# Side-chain changes in a nanobody against a bacterial cysteine methyltransferase

A cysteine, flanked by a histidine and a phenylalanine, marked the site studied on this bacterial cysteine methyltransferase. Around it lay charged side chains and a short loop with exposed backbone. A nanobody was modelled against this surface, and a script chose successive changes, each applied to the best design so far. All structures and binding effects here were computed, and none was measured.

Target sequence: MTSFFERVYEIVKEIPRGSVASYGQIAFMTGAPHCARHVGWAMRRAPEELPCHRVIMADGSFARGVDGERFRSLLSAEGVTFLPDGRVDMRKNRWRGR

Starting nanobody: QVQLVETGGGLVQPGGSLRLSCTASGFTFSDYNMNWVRQAPGKGLEWLSGIRWFRGTASYADSVKGRFTISRDNAKNTLYLQMNSLQPDDTAVYFCARTSYHFAVGDLDGMAYWGQGTQVTVSS

Backbone model:
Amino acid sequence: MTSFFERVYEIVKEIPRGSVASYGQIAFMTGAPHCARHVGWAMRRAPEELPCHRVIMADGSFARGVDGERFRSLLSAEGVTFLPDGRVDMRKNRWRGR
Amino acid sequence: QVQLVETGGGLVQPGGSLRLSCTASGFTFSDYNMNWVRQAPGKGLEWLSGIRWFRGTASYADSVKGRFTISRDNAKNTLYLQMNSLQPDDTAVYFCARTSYHFAVGDLDGMAYWGQGTQVTVSS
């Protein structure tokens, strides 16, 4: 049986360059839609090579504890667009799923 | 392989100063947030200070603010901690630690790589 953390990481690996996903979206995709907080816990232990910068808050802001300057730099390089207030434009950049 | 090596510890009298160094290898030093953490005898880990990859911005725990100064020299792959006004309560092993790539300074759980530490002893 694949652990919840392993399911999270497999989904995160699939997020395309230039797209972002919310913690709630990933929780839903694991089959555990109520577990967005637990997705956050999994991301804190994620291997560094995963595209963790593509996992953000539903409103386009960055979760507490992440390196926001790094997230912005990486996402901008991937062509992700930002709203005037600095949040990611989720309407344009949210990953539509597998 | 990631390596962090602390130097500069030693015995100092109360009110004295020391400068710690941490030499990094095995990764692109300039890309990472770096931290100093200490462990006093019989105590847990205490985060002291962090310095970001972005613009070298520093932050400090309240217990050391105003007395300690973190800095980095990216050309030499070296992290520094200048410690002034040392007191006996500052006696500890001092560690250099690298924050995981995606995380901000200051969270001990976000520090995947640590040096072996250098002993600082403040005593009359």

Residues were numbered sequentially along each chain, without an antibody scheme. In the starting model, the nanobody's CDR1 and CDR2 loops met target Asp67, Glu69 and Arg70, while CDR3 reached Cys52 and its surroundings, including Arg44, Glu48 and Gly65.

## R98K + Y101I

In CDR3, Arg98 formed a salt bridge with target Glu48, while Tyr101 lay against target Glu48 and Arg70 and made backbone hydrogen bonds to both. Changing them to lysine and isoleucine was expected to reduce affinity sharply. Both new residues kept those contacts. Elsewhere, binder Tyr32 and His102 gained contacts with Glu48, and Trp53 lost its packing against target Glu69. These shifts did not explain so large a drop.

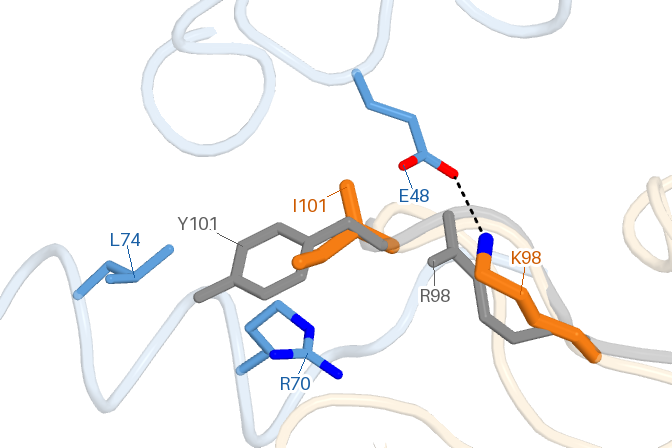
R98K + Y101I near target Glu48, Arg70 and Leu74, with old side chains gray, new ones orange and target residues blue. Here and below, any dashes link polar atoms that lie close in one sampled model; some don't hold up in repeat predictions, and the text doesn't count them.

## R52H + A104I

Arg52 in CDR2, paired with target Glu69, became histidine, and Ala104 in CDR3, bonded backbone to backbone with target Gly65, became isoleucine. The pair was expected to reduce affinity. His52 hydrogen-bonded to target Asp67 and touched Glu69, and Ile104 added packing against Gly65. The lost salt bridge, the added bulk or both may have been responsible.

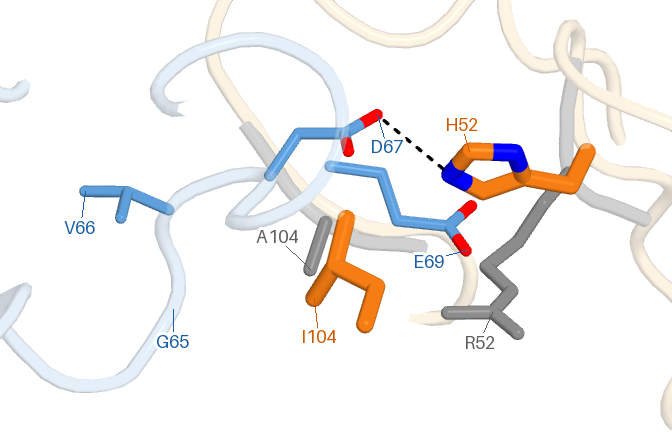
R52H + A104I beside target Gly65, Val66, Asp67 and Glu69.

## H102F

His102 in CDR3 rested against target Cys52 and Phe71, with its backbone bonded to that of Asp67. Phenylalanine here was expected to enhance affinity, and this mutant became the best design so far. Phe102 kept those contacts and also reached target His53 and Arg70. The larger, nonpolar ring probably filled this partly hydrophobic recess better, without burying polar nitrogens.

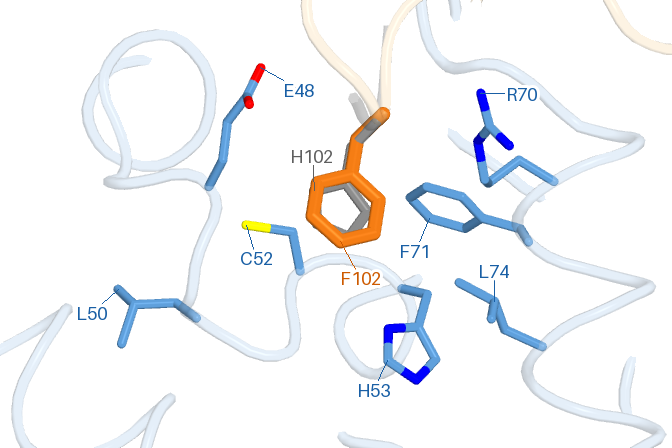
H102F among target Cys52, His53, Arg70 and Phe71.

## A104Y

With Phe102 carried forward, tyrosine replaced binder Ala104, the backbone partner of target Gly65. A large reduction in affinity was expected. The backbone bond survived, and binder Tyr101 gained a hydrogen bond to target Arg70, but the new ring found no steady partner. It may have been too bulky to sit comfortably beside the target loop.

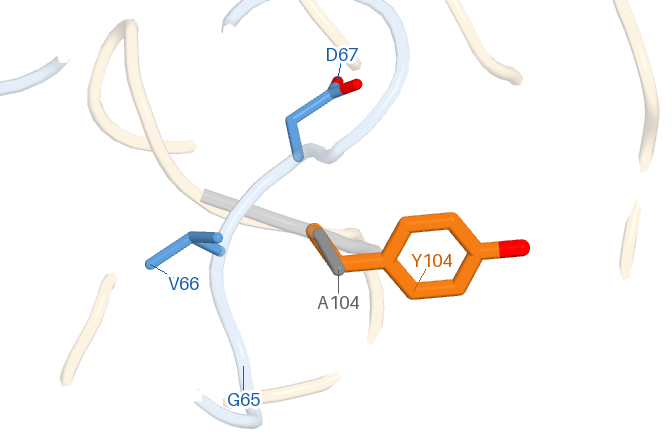
A104Y alongside target Gly65, Val66 and Asp67.

## Y101P

Binder Tyr101, which met target Glu48 and Arg70 through both packing and backbone bonds, became proline. This was expected to reduce affinity greatly. Pro101 still touched Glu48 and bonded to Arg70, but lost the bond to Glu48 and the packing against Arg70. Proline's lack of a backbone NH and its small ring plausibly accounted for the two losses.

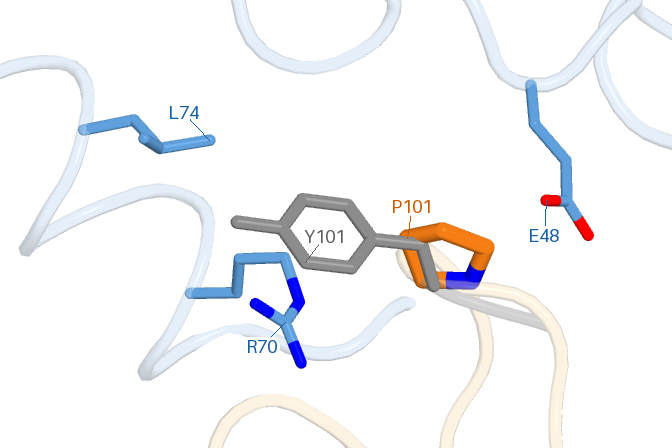
Y101P with target Glu48, Arg70 and Leu74.

## A104L

Leucine took the place of binder Ala104, whose contact was the backbone bond to target Gly65. The change was expected to reduce affinity. Leu104 nevertheless kept the bond and lay against target Gly65, Val66 and Asp67. More contact was not necessarily better contact, perhaps because a greasy side chain covered polar backbone and a carboxylate.

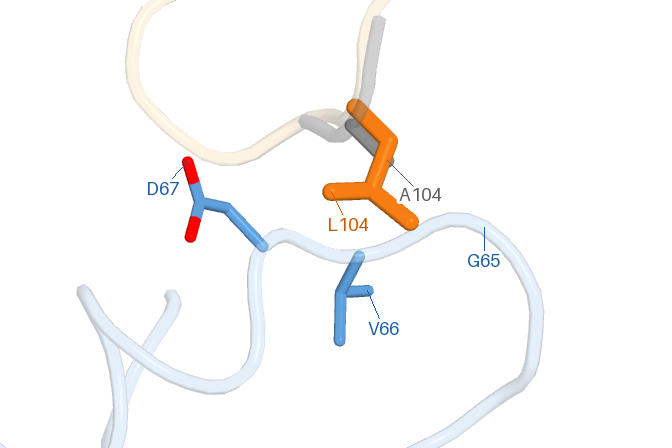
A104L next to target Gly65, Val66 and Asp67.

## D31G + Y32N

In CDR1, Asp31 made a backbone hydrogen bond to target Arg70, and Tyr32 only grazed target Glu48 and Arg70. Glycine and asparagine in their places were expected to reduce affinity. Gly31 kept the bond, Asn32 brushed Arg70 alone, and binder Tyr101 gained a hydrogen bond to Arg70. The loop may have become floppier, though neither change was tested alone.

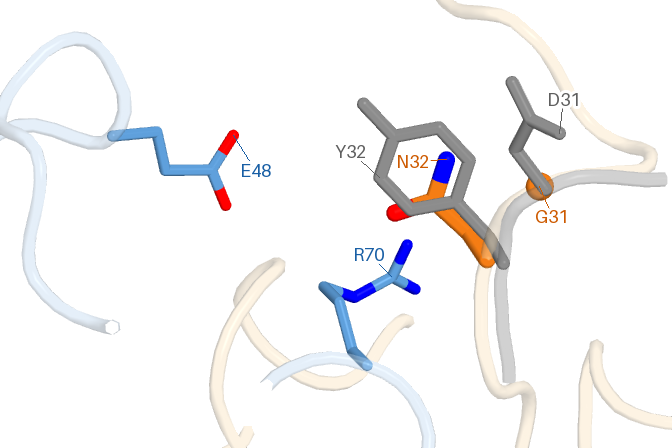
D31G + Y32N near target Glu48 and Arg70.

## Y101E

Glutamate replaced binder Tyr101, which had lain against target Glu48 and Arg70. The expected result was a steep reduction in affinity. The mutant could not be placed reliably on the target, so its contacts were unknown. Losing the ring and bringing a negative charge close to Glu48 were both plausible causes.

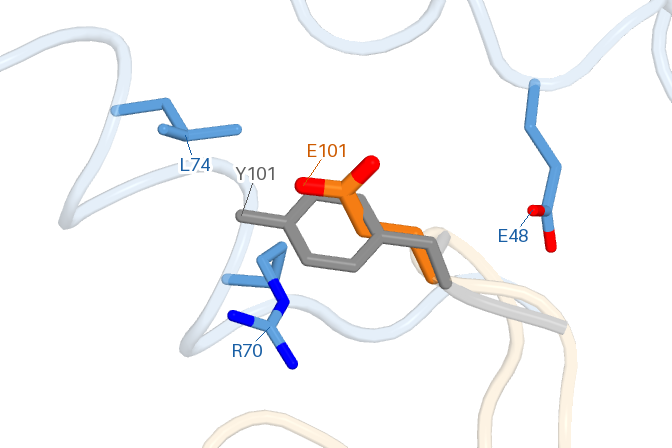
Y101E shown with target Glu48, Arg70 and Leu74.

## W53F + F103A

Trp53 in CDR2 hydrogen-bonded to target Asp67 and covered Glu69 and Arg70, while Phe103 in CDR3 leaned on target Arg44 and Val66. Shrinking them to phenylalanine and alanine was expected to reduce affinity. Phe53 retained only the Arg70 contact, and Ala103 merely skimmed the target loop. Both positions gave up interactions, so either could have contributed.

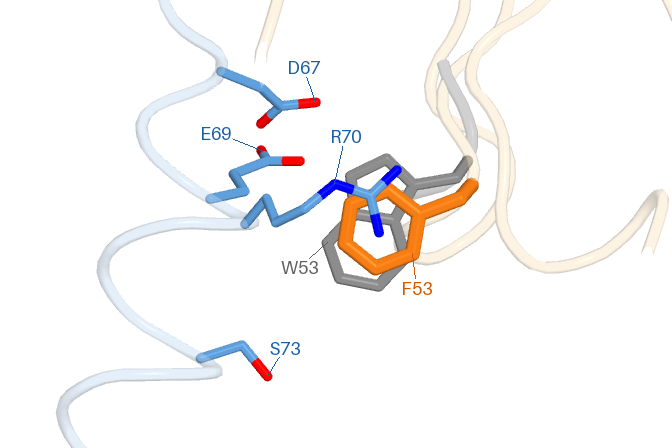
The W53F change with target Asp67, Glu69, Arg70 and Ser73.

## N33D

Asn33 in CDR1 formed a hydrogen bond with target Asp67. Aspartate at this position was expected to reduce affinity severely. The bond gave way to two negative charges in close proximity. Their repulsion probably outweighed the contacts gained elsewhere, from binder Tyr101 to target Arg70 and from binder Ala104 to target Gly65.

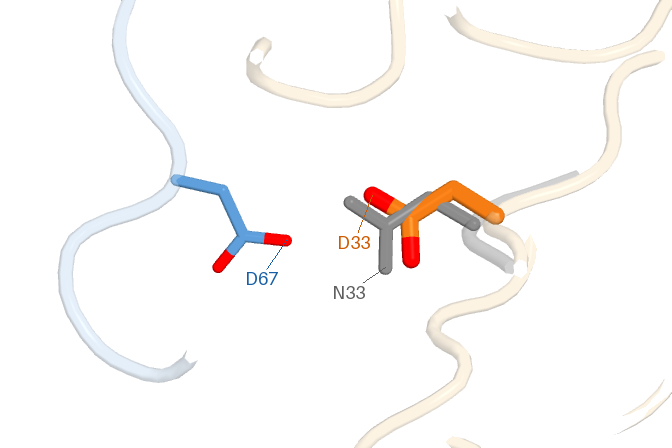
N33D opposite target Asp67.

## F102H + A104S

Binder Phe102, seated against target Cys52, His53, Arg70 and Phe71, reverted to histidine, and Ala104, bonded to target Gly65, became serine. Together they were expected to reduce affinity. Ser104 added a hydrogen bond to the Gly65 backbone, but His102 no longer reached His53 or Arg70. The earlier single change at 102 made the reversion the likelier cause.

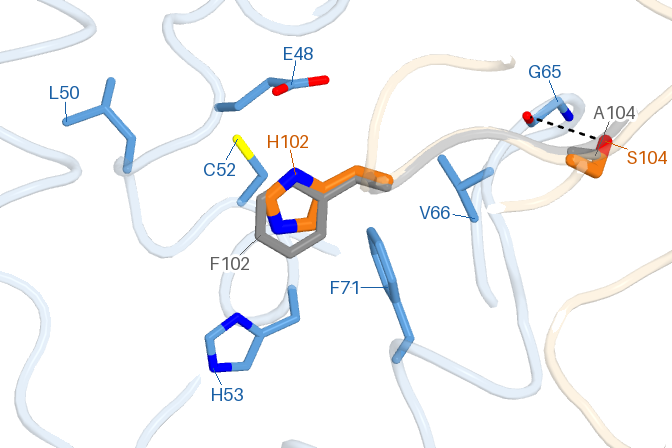
F102H + A104S with target Cys52, His53, Gly65 and Phe71.

## D31Q

Binder Asp31, which held target Arg70 by a backbone hydrogen bond, became glutamine. Affinity was expected to stay about the same, and the change was not kept. Gln31 made the same bond, suggesting that the side chain's charge mattered little here.

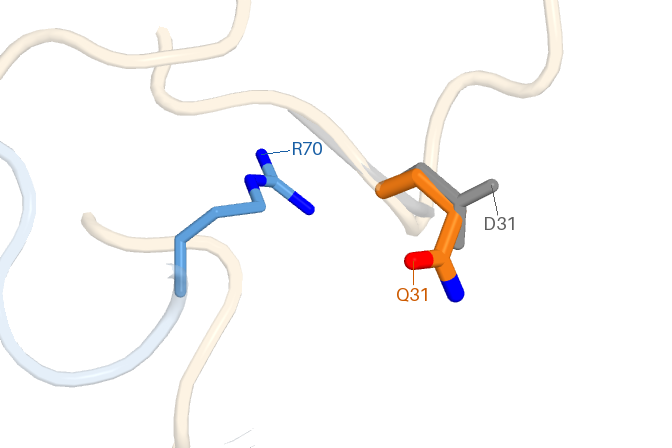
D31Q beside target Arg70.

## F102R

Arginine replaced binder Phe102 in the recess formed by target Cys52, His53, Arg70 and Phe71. A reduction in affinity was expected. Arg102 hydrogen-bonded to the backbones of target Met43, Arg44 and Ala46, but lost the packing against His53 and Arg70. Binder Asp109 gained a salt bridge to Arg44, while Tyr101 lost its backbone bond to Arg70. The new polar contacts apparently did not repay the loss of the ring and the cost of partly burying a charge.

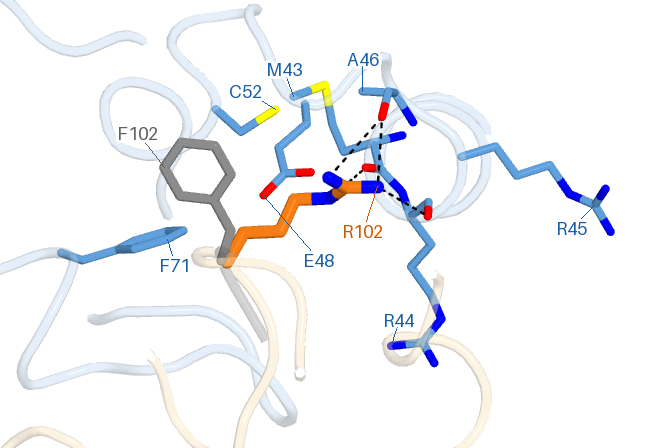
F102R among target Met43, Arg44, Ala46, Cys52 and Phe71.

## F102I + D109Y

In CDR3, Phe102 in the recess became isoleucine, and Asp109, in faint contact with target Arg44, became tyrosine. This combination was expected to reduce affinity substantially. Ile102 touched target Cys52 and Phe71 but fell short of His53 and Arg70, and Tyr109 made no lasting target contact. Poorer filling of the recess probably contributed, although the two effects could not be separated.

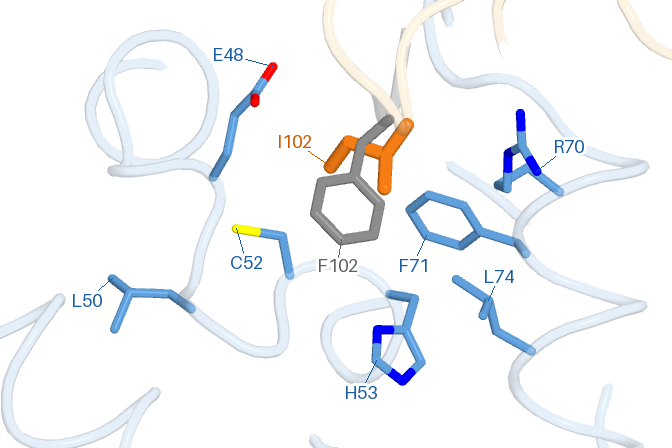
The F102I change with target Cys52, His53, Arg70 and Phe71.

## W53F

Binder Trp53, bonded to target Asp67 and resting on Glu69 and Arg70, became phenylalanine, this time alone. The change was expected to reduce affinity. Phe53 kept only the Arg70 contact, while binder Tyr101 gained a hydrogen bond to Arg70. Tryptophan likely suited this spot by offering both a broad face and a ring NH for the aspartate.

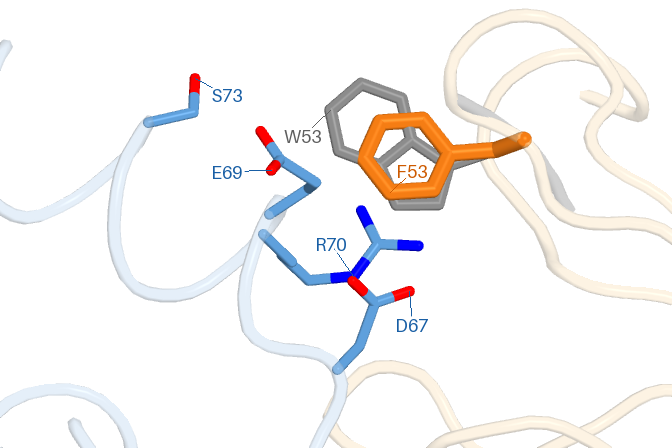
W53F near target Asp67, Glu69, Arg70 and Ser73.

## S100K + A104N

In CDR3, Ser100 lightly touched target Glu48, and Ala104 held its backbone bond to target Gly65. Lysine and asparagine in their places were expected to enhance affinity, making this mutant the best design so far. Lys100 only brushed target Arg44 and Glu48, and Asn104 kept the same backbone bond, so these contacts did not explain the gain. Loose attraction between lysine and Glu48, or a polar side chain beside the loop, might have helped, but neither change could be credited alone.

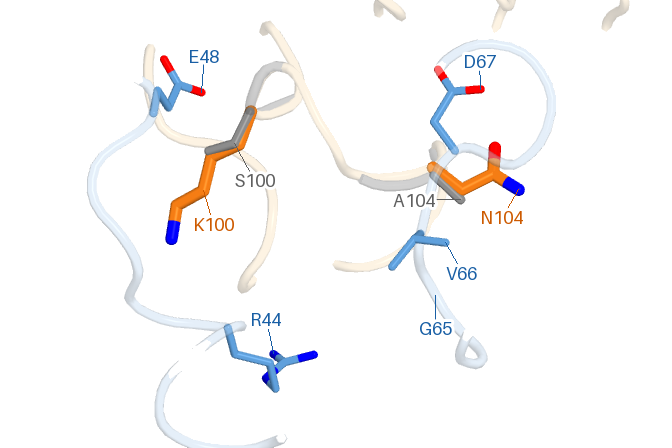
S100K + A104N with target Arg44, Glu48, Gly65, Val66 and Asp67.

## Y32L

With Lys100, Phe102 and Asn104 in place, leucine replaced binder Tyr32, which scarcely met target Arg70. This was expected to reduce affinity sharply. Leu32 made similarly faint contact, but binder Asp107 lost its salt bridge with target Arg44. The tyrosine may have supported the nanobody's own loops, which would also fit the earlier mutant containing Y32N.

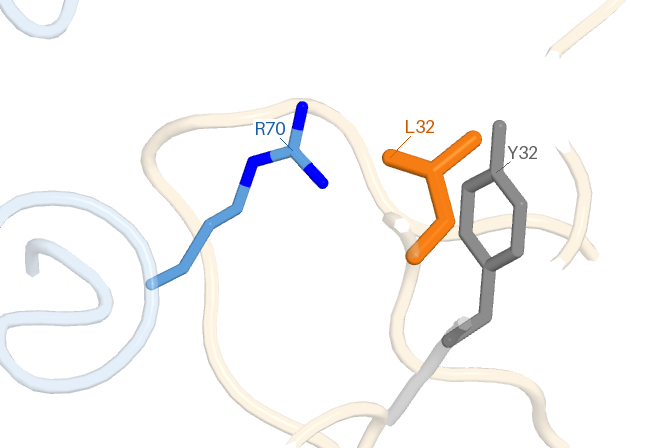
Y32L near target Arg70.

## F102N

Binder Phe102, in contact with target Cys52, His53, Arg70 and Phe71, became asparagine. The expected reduction in affinity was large. Asn102 retained the backbone bond to target Asp67 and still touched Cys52 and Phe71, but lost His53 and Arg70. A small polar amide probably left the recess underfilled.

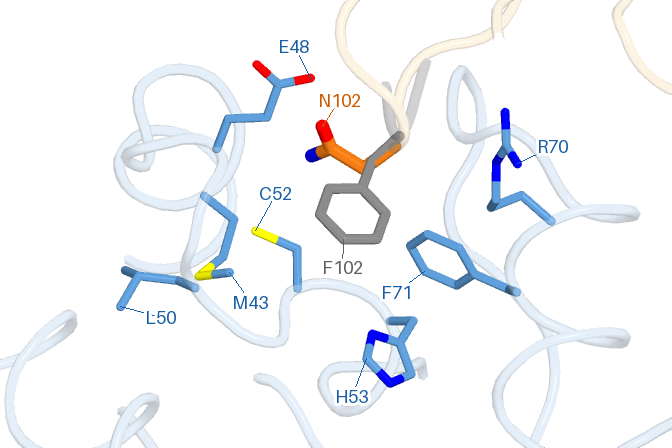
F102N among target Cys52, His53, Arg70 and Phe71.

## The final design: S100K + H102F + A104N

The best design overall carried these three CDR3 changes, which together were expected to enhance affinity over the starting nanobody. Its interface was modelled with confidence and included salt bridges from both binder Asp107 and Asp109 to target Arg44.

Final nanobody: QVQLVETGGGLVQPGGSLRLSCTASGFTFSDYNMNWVRQAPGKGLEWLSGIRWFRGTASYADSVKGRFTISRDNAKNTLYLQMNSLQPDDTAVYFCARTKYFFNVGDLDGMAYWGQGTQVTVSS

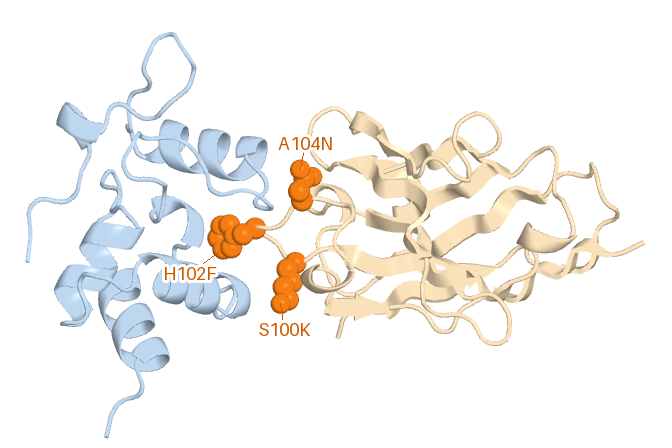
The whole final complex, with the target pale blue, the binder pale orange and the side chains that differ from the start as orange spheres.

## What this target wanted from a binder

The predictions favored phenylalanine at binder position 102, the only residue tried there that spanned target Cys52, His53, Arg70 and Phe71. They also favored neutral hydrogen-bond donors, Asn33 and Trp53, facing target Asp67, and tyrosine at 101 against target Arg70. Binder Tyr32 appeared important despite little direct contact, whereas position 31 tolerated glutamine.

Opposite charges surrounded this core: binder Arg52 faced target Glu69, Arg98 faced Glu48, and Asp107 and Asp109 faced Arg44, although none of these was changed alone. Lys100 and Asn104 were favored as a pair.

The predictions argued against acidic residues at binder positions 33 and 101, proline at 101, smaller or charged side chains at 102, and bulky hydrophobic or aromatic ones at 104. Added contacts alone were a poor guide, and the favored side chains generally matched the shape and polarity of the surface they faced.